# Nanobody variants against a Bacillota DUF7768 domain-containing protein

Target sequence: MKHEKLVYICSPLKGDVEKNILRAKRYCRFAYSKGFIPIAPHIIFTSFLDDDNQDERQDGMQMGLKLLLKCHEIWVFGDVVSEGMVIEIKMAKNYRIPIRRFNAFCDEVEGDILCLKTME

Starting nanobody (numbered sequentially along the chain): QVQLVESGGGMVQPGGSLRLSCAASGFTSSDSLDSWVRRAPGKGPEWVSYIPSRSGTTIYADSVKGRFTISRDNAKNTLYLQMNSLKPEDTALYYCARDDLQGDGVREYWGQGTQVTVSS

Computed backbone of the complex, before any changes:
Amino acid sequence: MKHEKLVYICSPLKGDVEKNILRAKRYCRFAYSKGFIPIAPHIIFTSFLDDDNQDERQDGMQMGLKLLLKCHEIWVFGDVVSEGMVIEIKMAKNYRIPIRRFNAFCDEVEGDILCLKTME
Amino acid sequence: QVQLVESGGGMVQPGGSLRLSCAASGFTSSDSLDSWVRRAPGKGPEWVSYIPSRSGTTIYADSVKGRFTISRDNAKNTLYLQMNSLKPEDTALYYCARDDLQGDGVREYWGQGTQVTVSS
């Protein structure tokens, strides 16, 4: 069953934005290699929405969450958690979307995601 | 030592309005994700709205979108929920909650709840 299930890629963006985008692309490649359709709105929306515009920032978050609710799973990558990631994780829990946690090397790891160090 | 206290609940007729408040005390972090959650009789918890402390981005459940408005007063450390066009199905015990981003983790705190009853 190749590429039939959607997975939401949850990973940091703020901070070193360029490096974080590169990492998110690697996470998308990893999900693809596991036979999933990766959905990474934080890579896509930053290419055409202005984060300094409050209405566009609001729209980007809401569109991303609508995409999350259509995904079969959310995959959380890395060893830090941001405010935006907390929102995504909470929404996934509210809608009982399975959550899987990975380190930056795409090894699946154990532990409560919300116990990770926070960004900012 | 930390505390969240809800107020402003009561009885109101369909179509009416109420404003809920949640006073926060004892918190040292300024970085949080605040929320309202409700529990109707015989049902489990249903999230209503989220507001992050730093952004203006607000998120609503579809059932309340356009009728409810979440807001914060950071100077008073108080969270609000303006509820307009109330319906009998909005009858519930309303809780405020805070996900406090403390650098070494995310901690979840809850208030005791305030009752809202919408009936003819």
């Amino acid at each position: 069953m190749k590429h039939e299930k959607l997975v939401y890629i949850c990973s940091p963006l703020k901070g070193d934005v360029e490096k974080n985008i590169l990492r998110a692309k690697r996470y998308c490649r990893f999900a693809y290699s596991k036979g999933f359709i990766p959905i990474a709105p934080h890579i896509i929306f930053t290419s055409f929405l202005d984060d300094d515009n409050q209405d566009e920032r609001q729209d980007g978050m809401q569109m991303g969450l609508k995409l999350l609710l259509k995904c079969h799973e959310i995959w959380v990558f890395g060893d830090v958690v941001s405010e935006g990631m907390v929102i995504e994780i909470k929404m996934a829990k509210n809608y009982r979307i399975p959550i899987r946690r990975f380190n930056a090397f795409c090894d699946e790891v154990e532990g409560d995601i919300l116990c990770l160090k926070t960004m900012e | 030592q930390v505390q969240l206290v809800e107020s402003g609940g009561g009885m109101v007729q369909p179509g009416g309005s109420l404003r809920l408040s949640c006073a926060a005390s004892g918190f040292t972090s300024s970085d949080s994700l605040d929320s309202w959650v409700r529990r109707a009789p015989g049902k489990g918890p249903e999230w209503v709205s989220y507001i992050p402390s730093r952004s203006g981005t607000t998120i609503y459940a579809d059932s309340v979108k356009g009728r409810f408005t979440i807001s914060r007063d950071n100077a008073k450390n108080t969270l609000y929920l303006q509820m307009n066009s109330l319906k009998p199905e909005d009858t519930a015990l309303y809780y405020c909650a805070r996900d406090d981003l403390q650098g070494d983790g995310v901690r979840e705190y809850w208030g005791q709840g305030t009752q809202v009853t919408v009936s003819s």

All structures and binding outcomes here are computed predictions, with no experimental measurement behind them.

## T58S

The T58S mutant is predicted to bind less tightly than the starting design, which remains the current lead. In CDR2, Thr58 hydrogen-bonds through its backbone to target Gln58 and Gln62. Serine could do the same, but the mutant cannot be placed reliably, so the loss is unexplained.

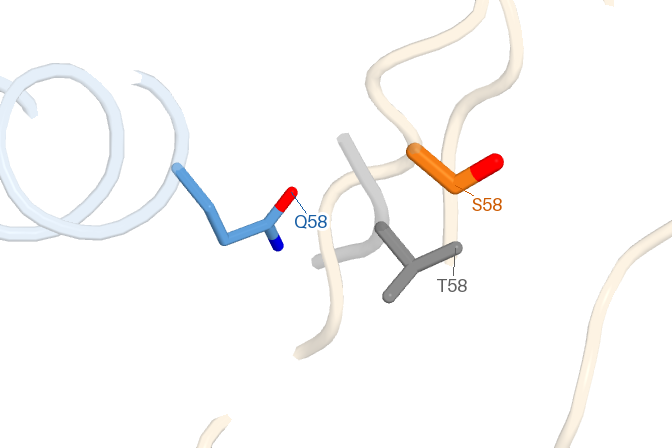
T58S beside target Gln58, with the old side chain gray, the new one orange and target residues blue. The close-ups each come from a single predicted structure, whose polar contacts are dashed; the text follows the consensus of the predictions, so the two can differ.

## L33W

If the binder undergoes L33W, the complex is expected to form far less readily. Leu33 in CDR1 rests against target Val86 and Ile87, while the mutant has no dependable pose. Tryptophan may be too bulky for this hydrophobic patch, and leucine stays.

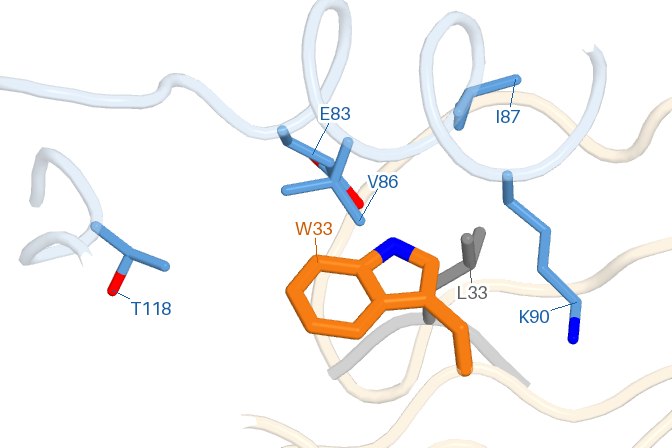
L33W with target Glu83, Val86, Ile87, Lys90 and Thr118.

## P52H and G105Q

Combining P52H with G105Q impairs predicted binding, and neither is kept. In CDR2, His52 lies against target Glu83 as proline does. In CDR3, Gly105 only grazes the target's C-terminal loop, whereas Gln105 meets Cys115 there.

Elsewhere, binder Thr57 loses its packing against target Gln58, as does binder Leu101 against target Thr118. These losses may outweigh the new contact, though neither edit can be blamed alone.

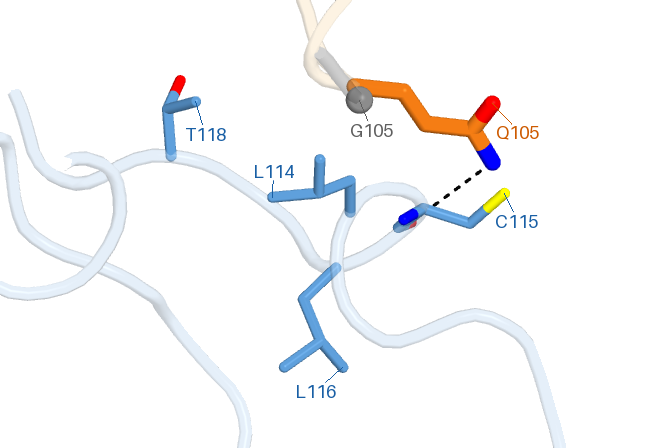
G105Q with target Leu114, Cys115, Leu116 and Thr118.

## P52N

Once P52N is introduced, the nanobody becomes a much weaker predicted binder, so the current lead stands. Binder Pro52 sits against target Glu83, and no reliable pose emerges with asparagine. A nonpolar side chain may suit this position better.

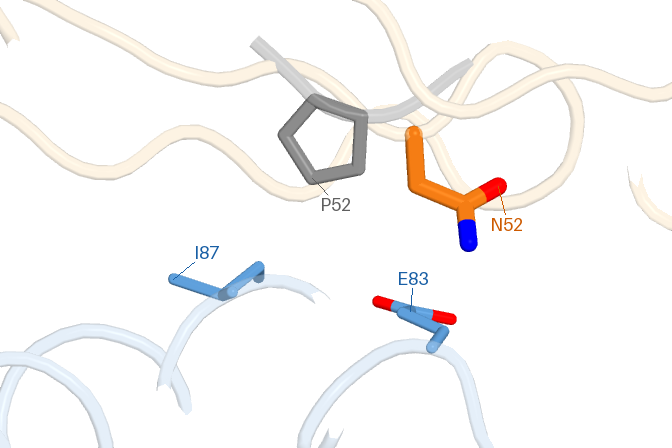
P52N with target Glu83 and Ile87.

## S53T and D99T

The mutant carrying S53T and D99T is modelled as binding less tightly than the current lead and is set aside. CDR2 residue 53 only brushes target Glu83 either way. In CDR3, Thr99 replaces Asp99's salt bridge to target Lys90 with a hydrogen bond.

Binder Trp110 gains contact with target Met119, but binder Leu101 and Gly103 lose some of their hold on target Thr118. The missing charge is a plausible cause, though it is not tested separately.

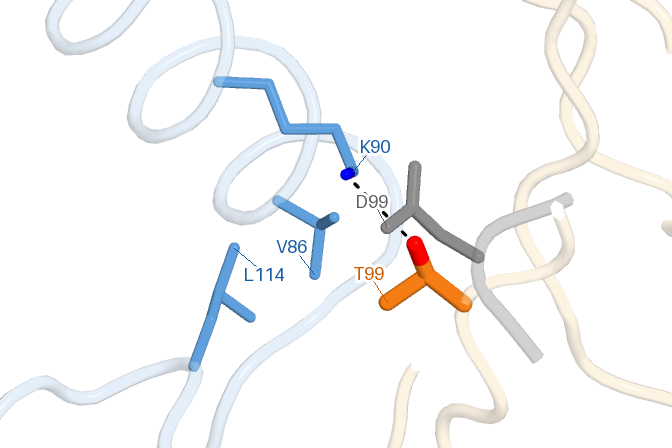
D99T with target Val86, Lys90 and Leu114.

## D31R

With D31R, the complex is predicted to form more readily, and this mutant becomes the current lead. Asp31 in CDR1 puts a negative charge near target Glu83. Arginine instead hydrogen-bonds to the backbone of target Met119 and Glu120. Both the relief of repulsion and the reach to the target's C-terminus probably help.

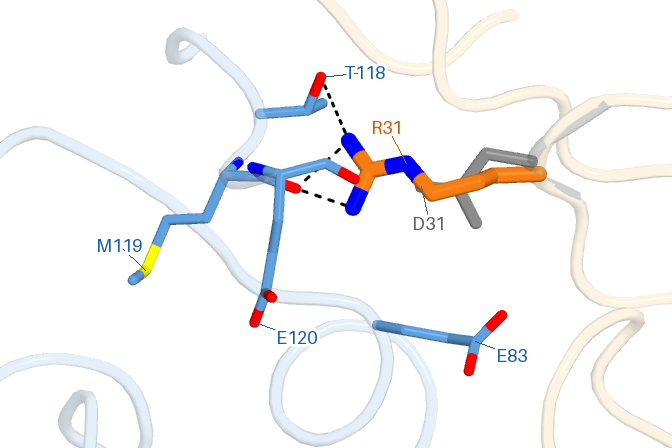
D31R with target Glu83, Thr118, Met119 and Glu120.

## R31H and D99E

R31H with D99E is worth a look because it sharply impairs predicted binding. Binder His31 lacks arginine's bonds to the target backbone and only skims target Glu83 and Glu120. Binder Glu99 preserves aspartate's packing and salt bridge with target Lys90.

A new salt bridge from binder Arg54 to target Glu120 and a backbone hydrogen bond from binder Ser55 to target Arg57 do not compensate. The contacts point toward position 31, but the longer acid may also matter. Both edits are dropped.

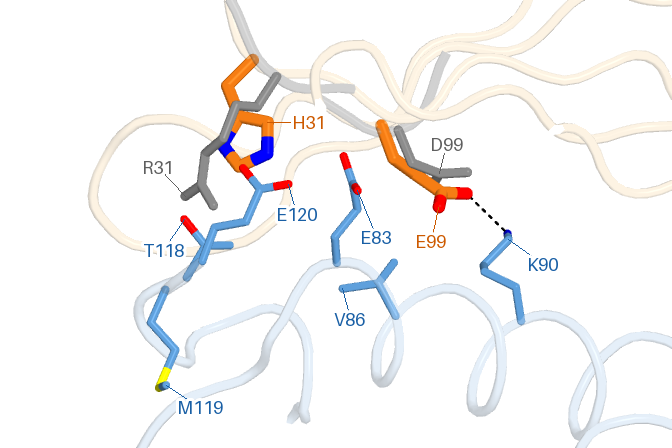
R31H and D99E with target Glu83, Lys90, Met119 and Glu120 among the residues shown.

## R31K

R31K makes the nanobody a weaker predicted binder, so arginine stays. Binder Lys31 retains the positive charge and the bond to target Met119's backbone, but misses Glu120. Although binder Leu101 gains contact with target Val86, charge alone seems not to replace arginine's broad hydrogen-bonding group.

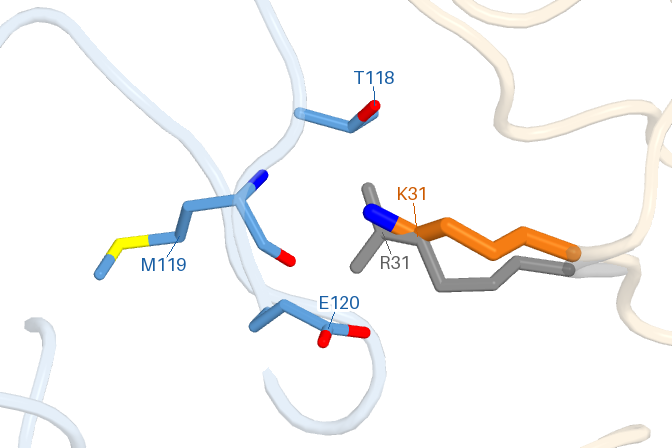
R31K with target Thr118, Met119 and Glu120.

## R31F

The R31F mutant is computed to bind far less tightly than the current lead and is discarded. Its placement is uncertain, but a phenyl ring cannot donate the hydrogen bonds that binder Arg31 gives the target's C-terminal backbone, which probably contributes.

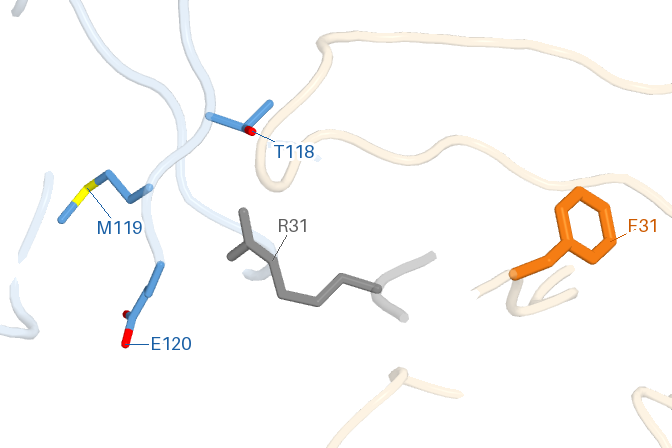
R31F laid onto the earlier design's pose, with target Thr118, Met119 and Glu120.

## Q102Y

If the binder takes on Q102Y, the complex is expected to form much less readily, so glutamine stays. Gln102 in CDR3 hardly reaches target Thr118, and tyrosine finds no lasting partner, so local contacts do not explain the drop.

The effect may be indirect: binder Arg31, Tyr50 and Pro52 lose contacts with target Glu120, Lys90 and Glu83, respectively. Meanwhile, binder Tyr60 and Asp62 gain links to target Gln62 and Lys66, suggesting a shifted fit.

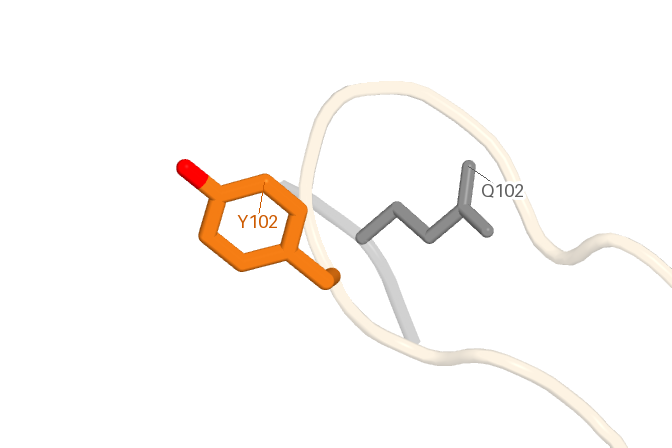
Q102Y, with no target residue near enough to draw.

## G103D

G103D is worth a look because it improves predicted binding, and it joins D31R in the current lead. In CDR3, Asp103 keeps glycine's backbone-to-backbone hydrogen bond with target Thr118. A further bond to Thr118 now comes from the backbone of binder Gln102 instead of residue 103, while binder Arg31 lets go of target Glu120.

The new side chain has no evident partner. It may help by restricting a flexible loop, but the contacts do not establish this.

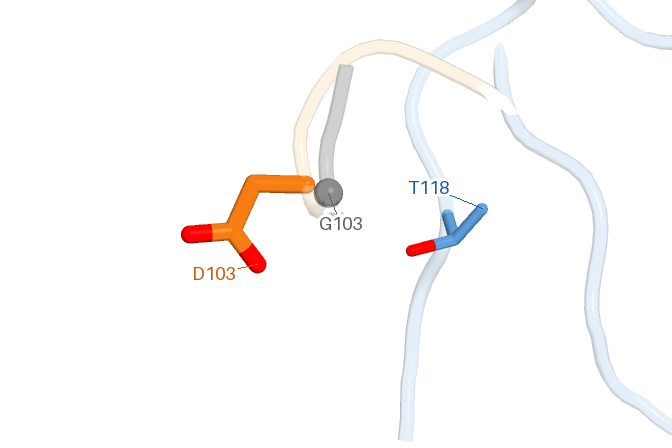
G103D beside target Thr118.

## S32R

Once S32R is introduced, the nanobody is predicted to be a far weaker binder, and the edit is dropped. Ser32 in CDR1 makes only glancing contact with target Glu83, and the mutant lacks a trustworthy pose. Arginine might disturb the loop between binder Arg31 and Leu33.

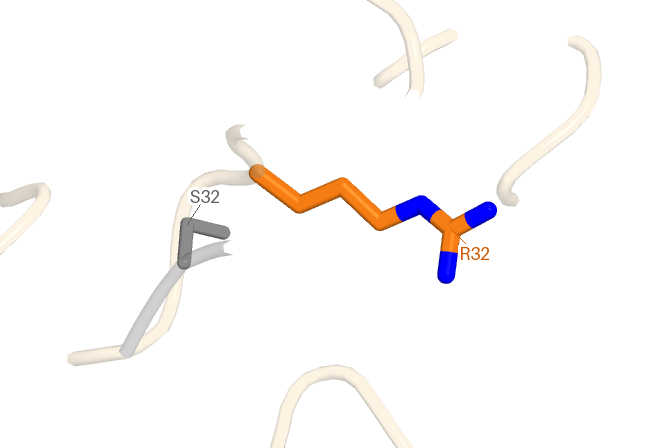
S32R laid onto the earlier design's pose, with no target residue near enough to draw.

## P52I and T57F

The mutant carrying P52I and T57F is predicted to bind far more tightly than the current lead and replaces it. Binder Thr57 touches target Gln58 and Met61, whereas Phe57 also covers Gln62, Leu65 and Ile87 on the target's helices. Binder Ile52 keeps proline's contact with target Glu83 but gives up Ile87.

Binder Tyr50 now reaches Ile87, binder Trp47 hydrogen-bonds to target Tyr95, and binder Arg54 forms a salt bridge with target Glu83. Burying hydrophobic surface under the ring is a likely benefit, but the edits share the credit.

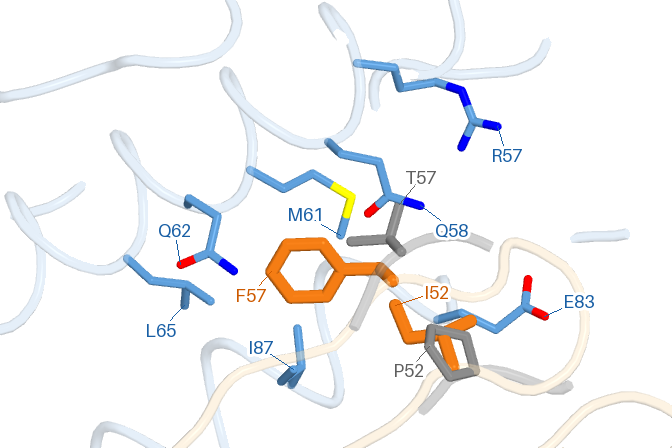
T57F and P52I with target Gln58, Met61, Gln62, Leu65, Glu83 and Ile87.

## V106T

With V106T, the complex is expected to form far less readily, so valine stays. Val106 in CDR3 nestles against target Val86 and Leu114 and pairs with the Leu114 backbone. Threonine keeps the Leu114 interactions but loses Val86, and binder Trp47 loses its hydrogen bond to target Tyr95. Since the side chains are similar in shape, a hydroxyl in hydrophobic surroundings is the likely cost.

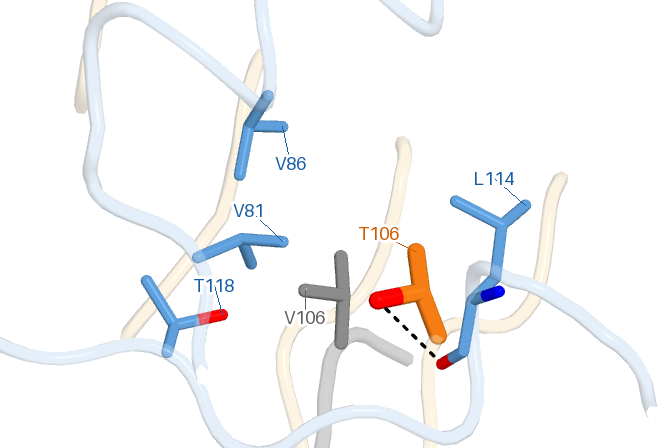
V106T with target Val81, Val86, Leu114 and Thr118.

## V106P

V106P impairs predicted binding and is not carried forward. Binder Pro106 touches target Val81 instead of Val86 and Leu114, and the backbone bond to Leu114 disappears, consistent with proline's missing amide hydrogen. Binder Arg31 and Leu101 also lose contacts with target Thr118. The contacts do not explain why proline costs less than threonine.

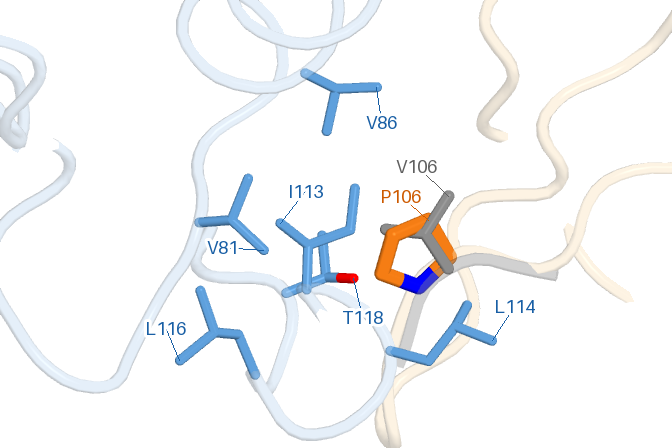
V106P with target Val81, Val86, Ile113, Leu114, Leu116 and Thr118.

## Y50V and D99L

Once Y50V and D99L are introduced, the nanobody becomes a much weaker predicted binder, leaving the current lead unchanged. Tyr50 in CDR2 spans target Ile87, Lys90 and Met91 and hydrogen-bonds to Asn94, while valine retains only Ile87. Binder Leu99 still touches target Lys90 but cannot form aspartate's salt bridge.

Nearby packing also rearranges, with binder Phe57 leaving target Gln62 and Leu65 for Arg57. Either edit, or both, could account for the drop.

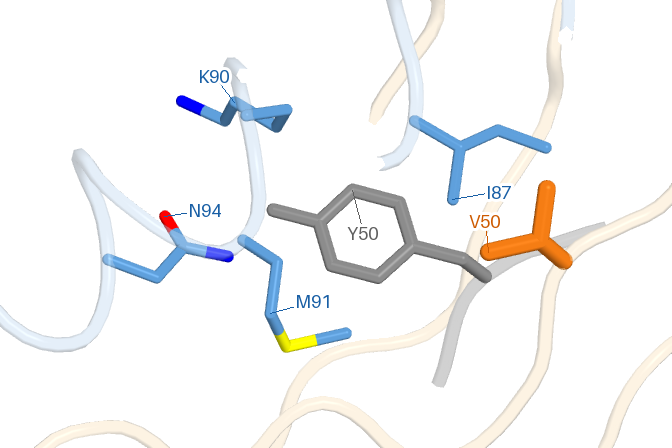
Y50V with target Ile87, Lys90, Met91 and Asn94.

## Final design: D31R, P52I, T57F and G103D

The best design in the series is predicted to bind far more tightly than the start, with a confidently modelled interface.

Final sequence: QVQLVESGGGMVQPGGSLRLSCAASGFTSSRSLDSWVRRAPGKGPEWVSYIISRSGFTIYADSVKGRFTISRDNAKNTLYLQMNSLKPEDTALYYCARDDLQDDGVREYWGQGTQVTVSS

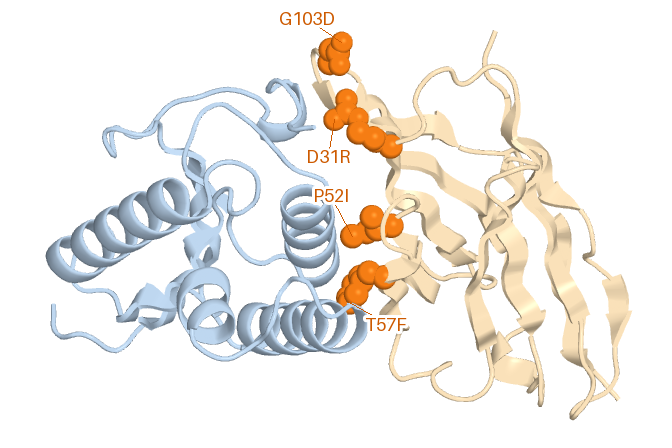
The final complex, with the target pale blue, the binder pale orange and the side chains changed by D31R, P52I, T57F and G103D as orange spheres.

## What this target wants from a binder

The predictions favor broad hydrophobic coverage of the target's helices, supplied by the binder's aromatic Trp47, Tyr50 and Phe57 and aliphatic Leu33, Ile52, Ile59, Leu101 and Val106. They also favor complementary charges, with binder Asp99 and Glu108 facing target Lys90 and binder Arg54 facing target Glu83. Several of these roles rest on modelled contacts or paired edits alone.

At the target's C-terminal loop, the favored binder has arginine at 31, aspartate at 103 and a CDR3 backbone that hydrogen-bonds to target Leu114 and Thr118.

The predictions argue against bulky replacements at binder positions 32, 33 and 102, asparagine at 52, serine at 58, and threonine or proline at 106. Replacing binder Tyr50 or Asp99 also looks costly, although neither is changed on its own.